# Designing a minibinder for an FAD-binding FR-type domain protein

The target is an FAD-binding FR-type domain-containing protein from Bacteroidota.

Target sequence: MPKTPKWMADAFEALFSGSYHPVQVTYTEMLTKTFKKVRFEGDLSKIKKHFSAGNIIEFRVSDTQFRHYTPSYFNQEKGVCEVLFYVHNQGVGSKWVEQLKVGDNYKLIGPGGKTALRTDVDFHFIFGDETSLGLMECLTREIPENYYCLAELDDKNLNIADELDFEIETCKKSTINKAQYAIEKTKEFLNNYQGNKENIAFYLTGNAKSIANLRNTLTKLGINQKTQIQTEPYWVEGKQGL

Starting binder sequence: MNFPSEFLYFIVRMLLDEYEEKGEELPDFSKERYERFKDAYDDPEADDYEEVMEEVAQFLADYVERNQ

Folding the sequences together gives this model.
Amino acid sequence: MPKTPKWMADAFEALFSGSYHPVQVTYTEMLTKTFKKVRFEGDLSKIKKHFSAGNIIEFRVSDTQFRHYTPSYFNQEKGVCEVLFYVHNQGVGSKWVEQLKVGDNYKLIGPGGKTALRTDVDFHFIFGDETSLGLMECLTREIPENYYCLAELDDKNLNIADELDFEIETCKKSTINKAQYAIEKTKEFLNNYQGNKENIAFYLTGNAKSIANLRNTLTKLGINQKTQIQTEPYWVEGKQGL
Amino acid sequence: MNFPSEFLYFIVRMLLDEYEEKGEELPDFSKERYERFKDAYDDPEADDYEEVMEEVAQFLADYVERNQ
């Protein structure tokens, strides 16, 4: 479990006070047993860096821990940040999410990270798992038609698809060959794709090993890693965070 | 000192943005060092991942101490 000494976390907060923005929880909803939508509101008009869909927001969840989340919706002018949380009942981040209620006050750090919507391509291939659904919603809100979302979901979580405002294709997870079924779906997609494959942006998120395996397959199939693939590992098996 | 990698990236990016706005380079954090950090951030199972994250965490700790 990654930990930051409290004195250091406090020092960063003080040093970058202009990057920390007070927000209050204004809405919560359990969309399913394992997914919680939470809306945070506050004055975000002073954030200098423009939020691009796919960017990351971080919250201080304890004296020594920070958690990274990709908003499902972010509007700087209205001062709204919505996050779709995957609730898996493990760790400090999961307990923090479970306890979020209307009226709670927090500090928002961001936007940050390196993943951002490409606006110079013809098509968007978005891969992830339960941790990625917020990113998929955020990206697809900006891409009404030319996207393909592929999500590795456990069977218990399949019902989230009925609650989403975007289309996803689901596949099983493999414990032996990480991303095996996603790789099969990806090959099928590429074989059927009629446009210029050089103009597809790929967003690979979620499990670090699944990302690596899918990325390696894409590059063997001729996809250019440097110009076409963005990766955002959210978790690694056996670790409580990155 | 051990920080979450997302936190390290956010802070480094904020510092780089601040110095770029001033037309300056972040002291002791070269473009080459940034690229190595970014590559490691994308590949948590790489052999040098923990070394790179610790080096960046130490850089940030040193930066905070000098600028408090």

All structures and binding effects described here are computed, not measured.

## Step 1

Q: Binder F10 in helix 1 rests against target I56, E58, H68 and G112, and binder K38 in helix 2 lies against target K114. Is predicted binding up, down or flat after F10L and K38D?

A: Up, and this variant becomes the current lead. Binder L10 meets target E58, I109 and G110, while binder D38 makes a salt bridge and a backbone hydrogen bond with target K114. Replacing like charges with opposite ones plausibly helps, though the leucine may also contribute.

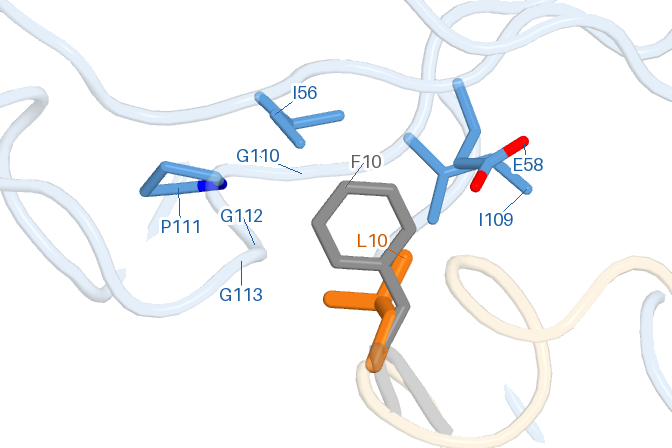
F10L near target I56, E58 and I109, with the old side chain gray, the new one orange and target residues blue. Only one of the repeated predictions is pictured each time, with dashes for its possible hydrogen bonds; the discussion ignores those that don't recur across predictions.

## Step 2

Q: Binder F7 in helix 1 touches target F12 and F66, and binder L60 in helix 3 touches target F12. What happens to predicted binding with F7W and L60H?

A: It probably deteriorates, so the current lead stays. Both residues keep their partners, but the binder shifts and its F3 leaves target T4 and M8. Tryptophan may be too bulky, or histidine too polar, for this hydrophobic patch.

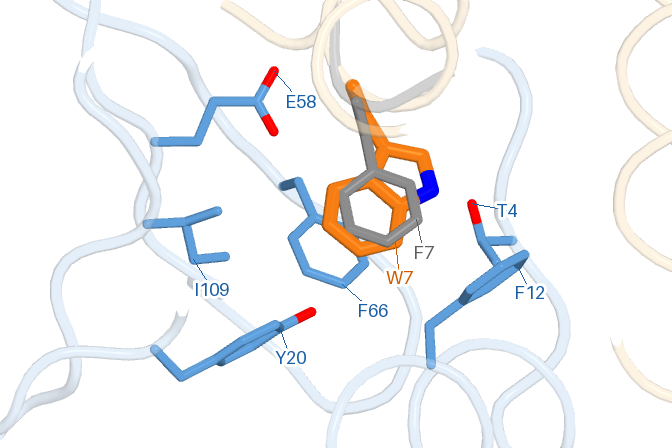
F7W beside target F12, Y20, E58 and F66.

## Step 3

Q: Binder F7 also has a backbone hydrogen bond to target E58, while binder E18 in helix 1 only grazes target F16. Are F7V and E18S good or bad for predicted binding?

A: Bad, and neither is kept. Binder V7 retains target F66 but loses target F12 and the hydrogen bond, and binder S18 has no lasting contact. Valine is probably too short to span both aromatic rings.

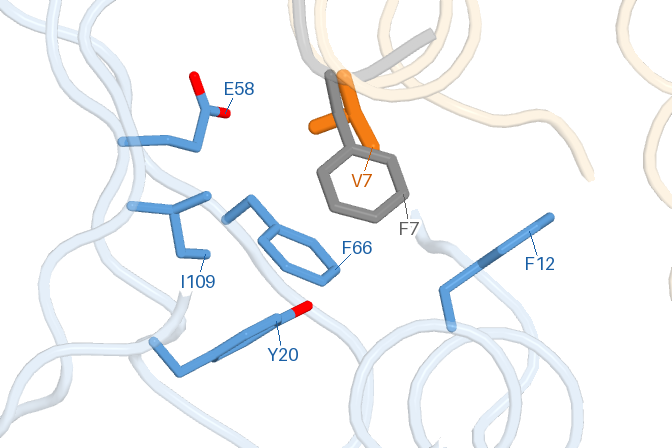
F7V among target F12, Y20, F66 and I109.

## Step 4

Q: Binder E6 in helix 1 hydrogen-bonds to target H68 but sits near the negative target E58. Binder D38 pairs with target K114, and the binder's terminal Q68 touches target A11. True or false: E6S, D38Y and Q68V would cost some predicted binding.

A: False; the predicted gain is large, and all three enter the current lead. Binder S6 hydrogen-bonds to target E58, H68 and the backbone of L242. Binder Y38 trades the salt bridge for packing against target K114, and binder V68 has no steady partner. Swapping charge repulsion for hydrogen bonds is a likely benefit, but the three mutations cannot be separated.

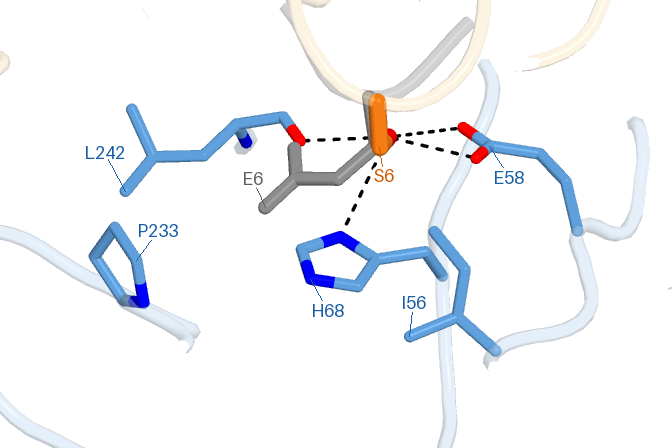
E6S with target E58, H68 and L242.

## Step 5

Q: Binder Y9 in helix 1 lies against target G113 and K114, and binder Y63 in helix 3 covers target L15 and F16. With Y9H and Y63M, would the binder be expected to hold on more firmly?

A: No, far less firmly in the prediction, and the current lead stands. Binder H9 keeps only target G113, and binder M63 only target F16. Either loss of packing could be responsible.

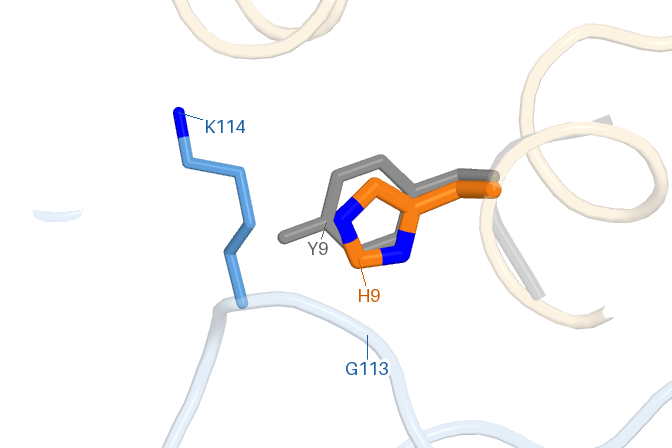
Y9H next to target G113 and K114.

## Step 6

Q: Binder Y9 contacts target G113 and K114, while binder L10 now touches target I56, I109, G110 and G112. Is predicted binding diminished with Y9R and L10M?

A: Yes, greatly, so both are dropped. Binder R9 leaves its old partners for a salt bridge with target E232, against which binder Y41 stops packing. Binder M10 exchanges target G110 for E58. The salt bridge may not repay the lost aromatic packing, or flexible methionine may fit less well.

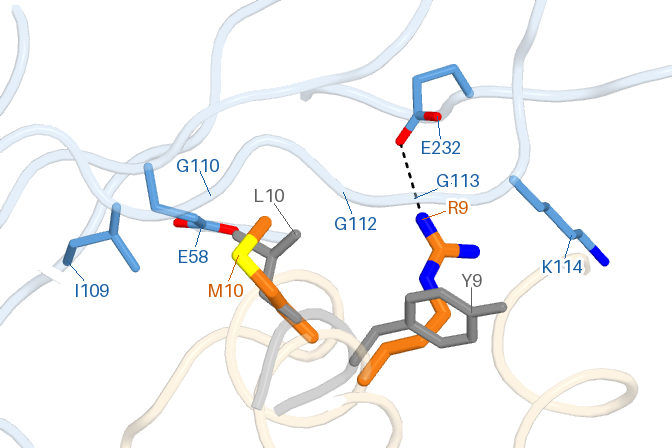
L10M and Y9R with target E58, I109, K114 and E232.

## Step 7

Q: Binder D42 in helix 2 has a salt bridge with target K114 and a hydrogen bond to target T231. Binder Y49 in helix 3 brushes target K239 and L242. Is predicted binding up, down or flat after D42Q and Y49T?

A: Up, and both join the current lead. Binder Q42 keeps only the bond to target T231, and binder T49 has no stable contact. The binder resettles, bringing its M1 against target K3, T4 and P5. The local contacts do not explain the gain, which may come from this repositioning.

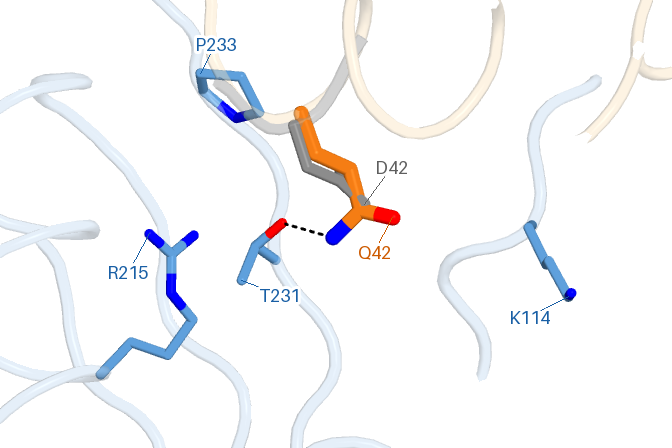
D42Q near target K114, R215, T231 and P233.

## Step 8

Q: Binder F7 now nestles among target M8, A9, F12 and F66, and binder N67 in helix 3 touches target L15. What happens to predicted binding with F7Y and N67V?

A: It probably deteriorates sharply, and the current lead is unchanged. In a shifted pose, binder Y7 hydrogen-bonds to target Y20 and, through the backbone, E58, but loses target M8 and A9. Binder V67 scarcely reaches target L15. Accommodating the hydroxyl may cost more packing than the bonds repay.

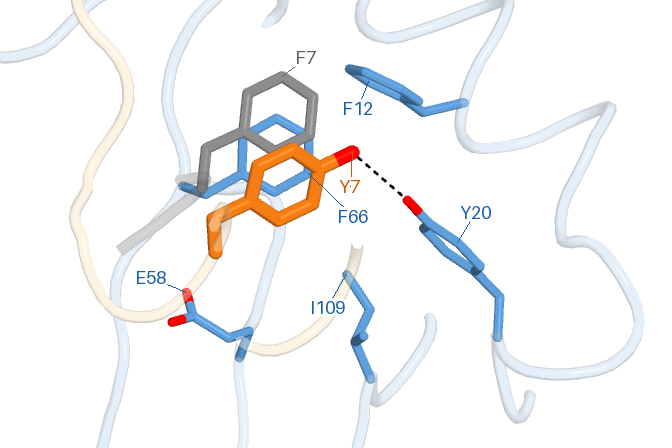
F7Y near target F12, Y20 and F66, with the old binder laid onto the new pose.

## Step 9

Q: Binder R13 in helix 1 forms a salt bridge with target E58 and lies along target I56, G112 and G113. In helix 3, binder Y63 covers target L15 and F16, and binder E65 grazes target K3. Are R13T, Y63M and E65Y good or bad for predicted binding?

A: Very bad, and none is kept. Binder T13 reaches only target I56, binder M63 only target F16, and binder Y65 nothing consistently. The lost salt bridge and thinner packing are both plausible causes.

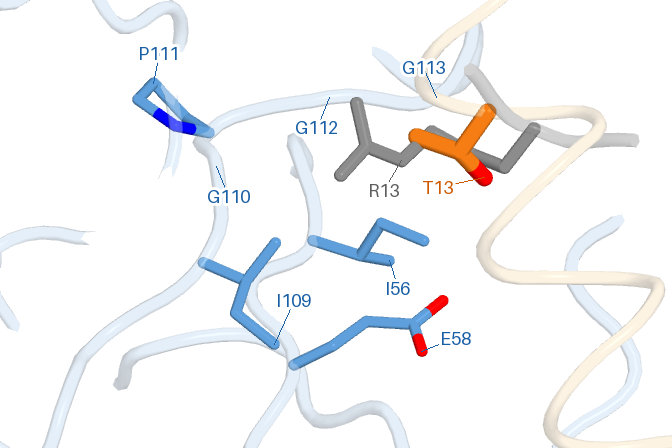
R13T beside target I56, E58, G112 and G113.

## Step 10

Q: Binder S6 now fits against target F66, G241 and L242, hydrogen-bonding to the backbone of target F66. Binder Y63 rests on target L15 and F16. True or false: S6M and Y63M would cost some predicted binding.

A: True; the predicted loss is large, and the current lead stays. The complex cannot be modelled reliably, so the new contacts are unknown. Methionine may crowd the serine's site, but Y63M also appears in the poor results of steps 5 and 9.

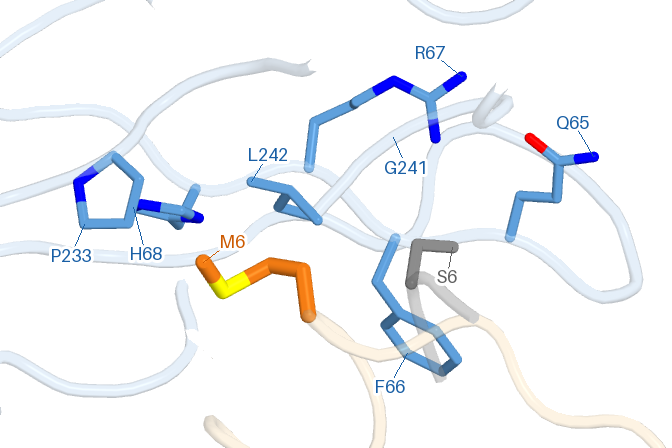
S6M near target F66, G241 and L242, with the variant laid onto the earlier design's pose.

## Step 11

Q: Binder I11 in helix 1 touches target F12. In helix 3, binder A61 skims target M8, and binder Y63 meets target L15 and F16. With I11M, A61I and Y63S, would the binder be expected to hold on more firmly?

A: No, the predicted hold is far weaker, and all three are discarded. No trustworthy bound structure emerges. Serine presumably cannot replace the tyrosine ring's packing, although the other mutations may share the blame.

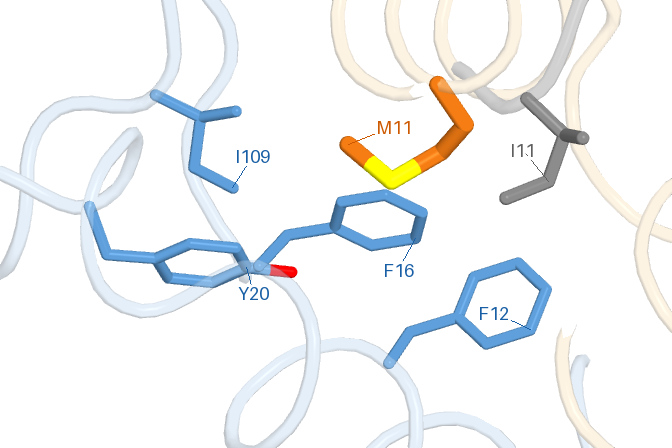
I11M with target F12, F16, Y20 and I109.

## Step 12

Q: Binder Q42 hydrogen-bonds to target T231, and binder V64 in helix 3 sits against target W7 and M8. Is predicted binding diminished with Q42D and V64L?

A: Yes, greatly, and the current lead remains. Binder D42 regains its salt bridge with target K114, and binder L64 adds target A11 and F12. Yet the binder moves, and its M1 leaves target K3 and T4. The added contacts do not explain the loss; a less favorable overall fit might.

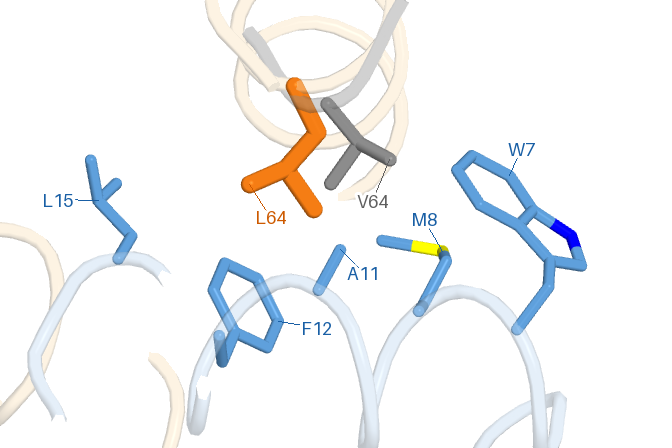
V64L among target W7, M8, A11 and F12.

## Step 13

Q: Binder Y9 now leans on target L242, while binder A61 hardly reaches target M8. Is predicted binding up, down or flat after Y9R and A61L?

A: About flat, so the current lead is retained. Binder R9 still touches target L242, and binder L61 settles against target M8. Unlike in step 6, arginine preserves the tyrosine's contact, which may explain why it is tolerated, though the accompanying mutation also differs.

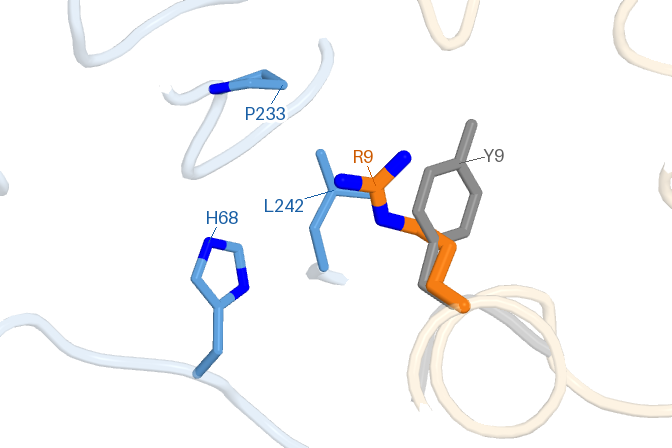
Y9R beside target H68, P233 and L242.

## Step 14

Q: Binder M14 in helix 1 lies against target F12 and F16, and binder Y38 against target K114. What happens to predicted binding with M14R and Y38D?

A: It probably deteriorates steeply, and neither is kept. The pose changes, and binder R14 gives up both rings for a hydrogen bond to target S19. Binder D38 restores a salt bridge with target K114, which apparently cannot offset the lost nonpolar packing.

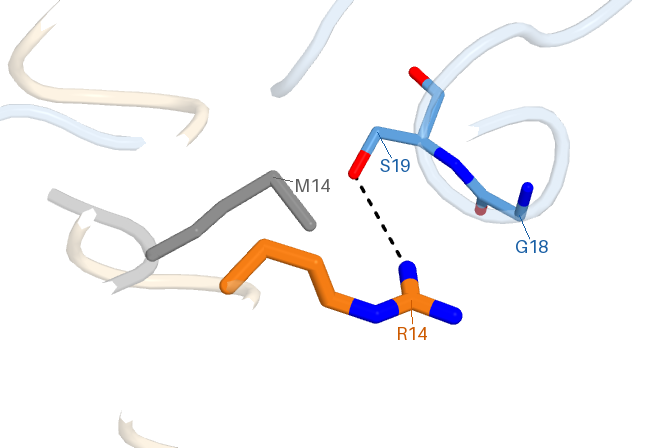
M14R near target G18 and S19, with the old binder laid onto the new pose.

## Step 15

Q: Binder D17 in helix 1 touches target G112 and hydrogen-bonds to the backbone of target G113. Binder Y38 rests on target K114, and binder L60 brushes target M8 and F12. Are D17G, Y38F and L60V good or bad for predicted binding?

A: Very bad, so the current lead stands. In an altered pose, binder G17 has no steady partner, while binder F38 keeps target K114 and binder V60 meets target F12. Glycine removes a hydrogen bond and may loosen the helix, making it a likely but unproven cause.

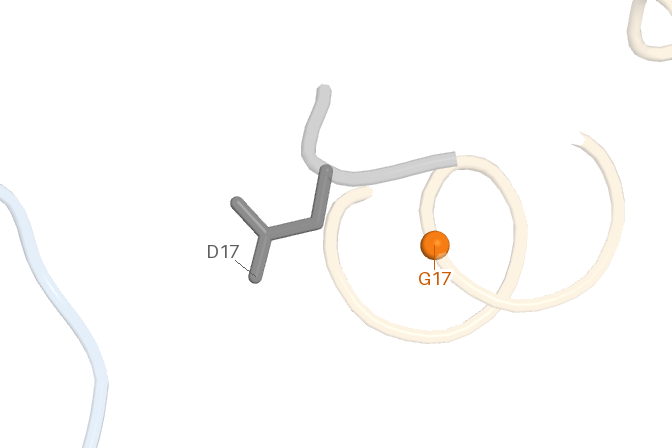
D17G, with the old binder laid onto the new pose and no target residue close enough to draw.

## What this target wants

The best design is the lead from step 7. It carries E6S, F10L, K38Y, D42Q, Y49T and Q68V, has a confidently modelled interface, and is predicted to bind far better than the start.

Final binder sequence: MNFPSSFLYLIVRMLLDEYEEKGEELPDFSKERYERFYDAYQDPEADDTEEVMEEVAQFLADYVERNV

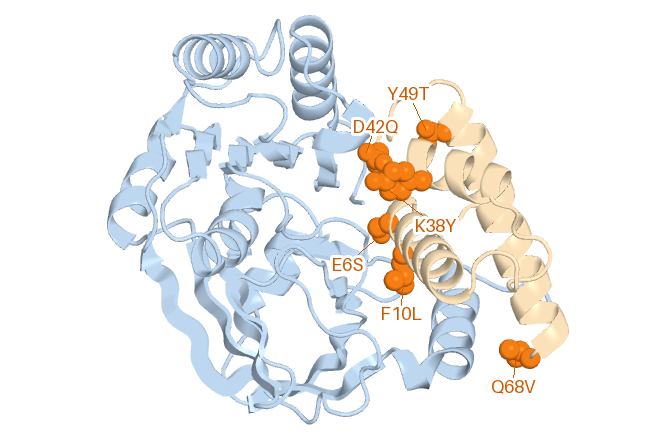
The whole final complex, with the target pale blue, the binder pale orange and side chains that differ from the start as orange spheres.

Every step combines mutations, so preferences at single positions are inferences. Against the target's hydrophobic M8, F12, L15, F16 and F66, the predictions favor phenylalanine at binder position 7, nonpolar side chains at 11 and 14, tyrosine at 63 and compact valine at 64.

Around target E58 and the G112–G113 loop, they favor a small, uncharged polar residue at binder position 6, leucine at 10, arginine at 13 and aspartate at 17. In helix 2, they favor binder Y38 against target K114 and binder Q42 bonded to target T231.

The predictions argue against resizing binder F7 or adding a hydroxyl to it, removing the ring at 63, placing a charge at 14, and shortening 13 or 17. Extra salt bridges are no guarantee of better predicted binding, especially when packing is lost elsewhere.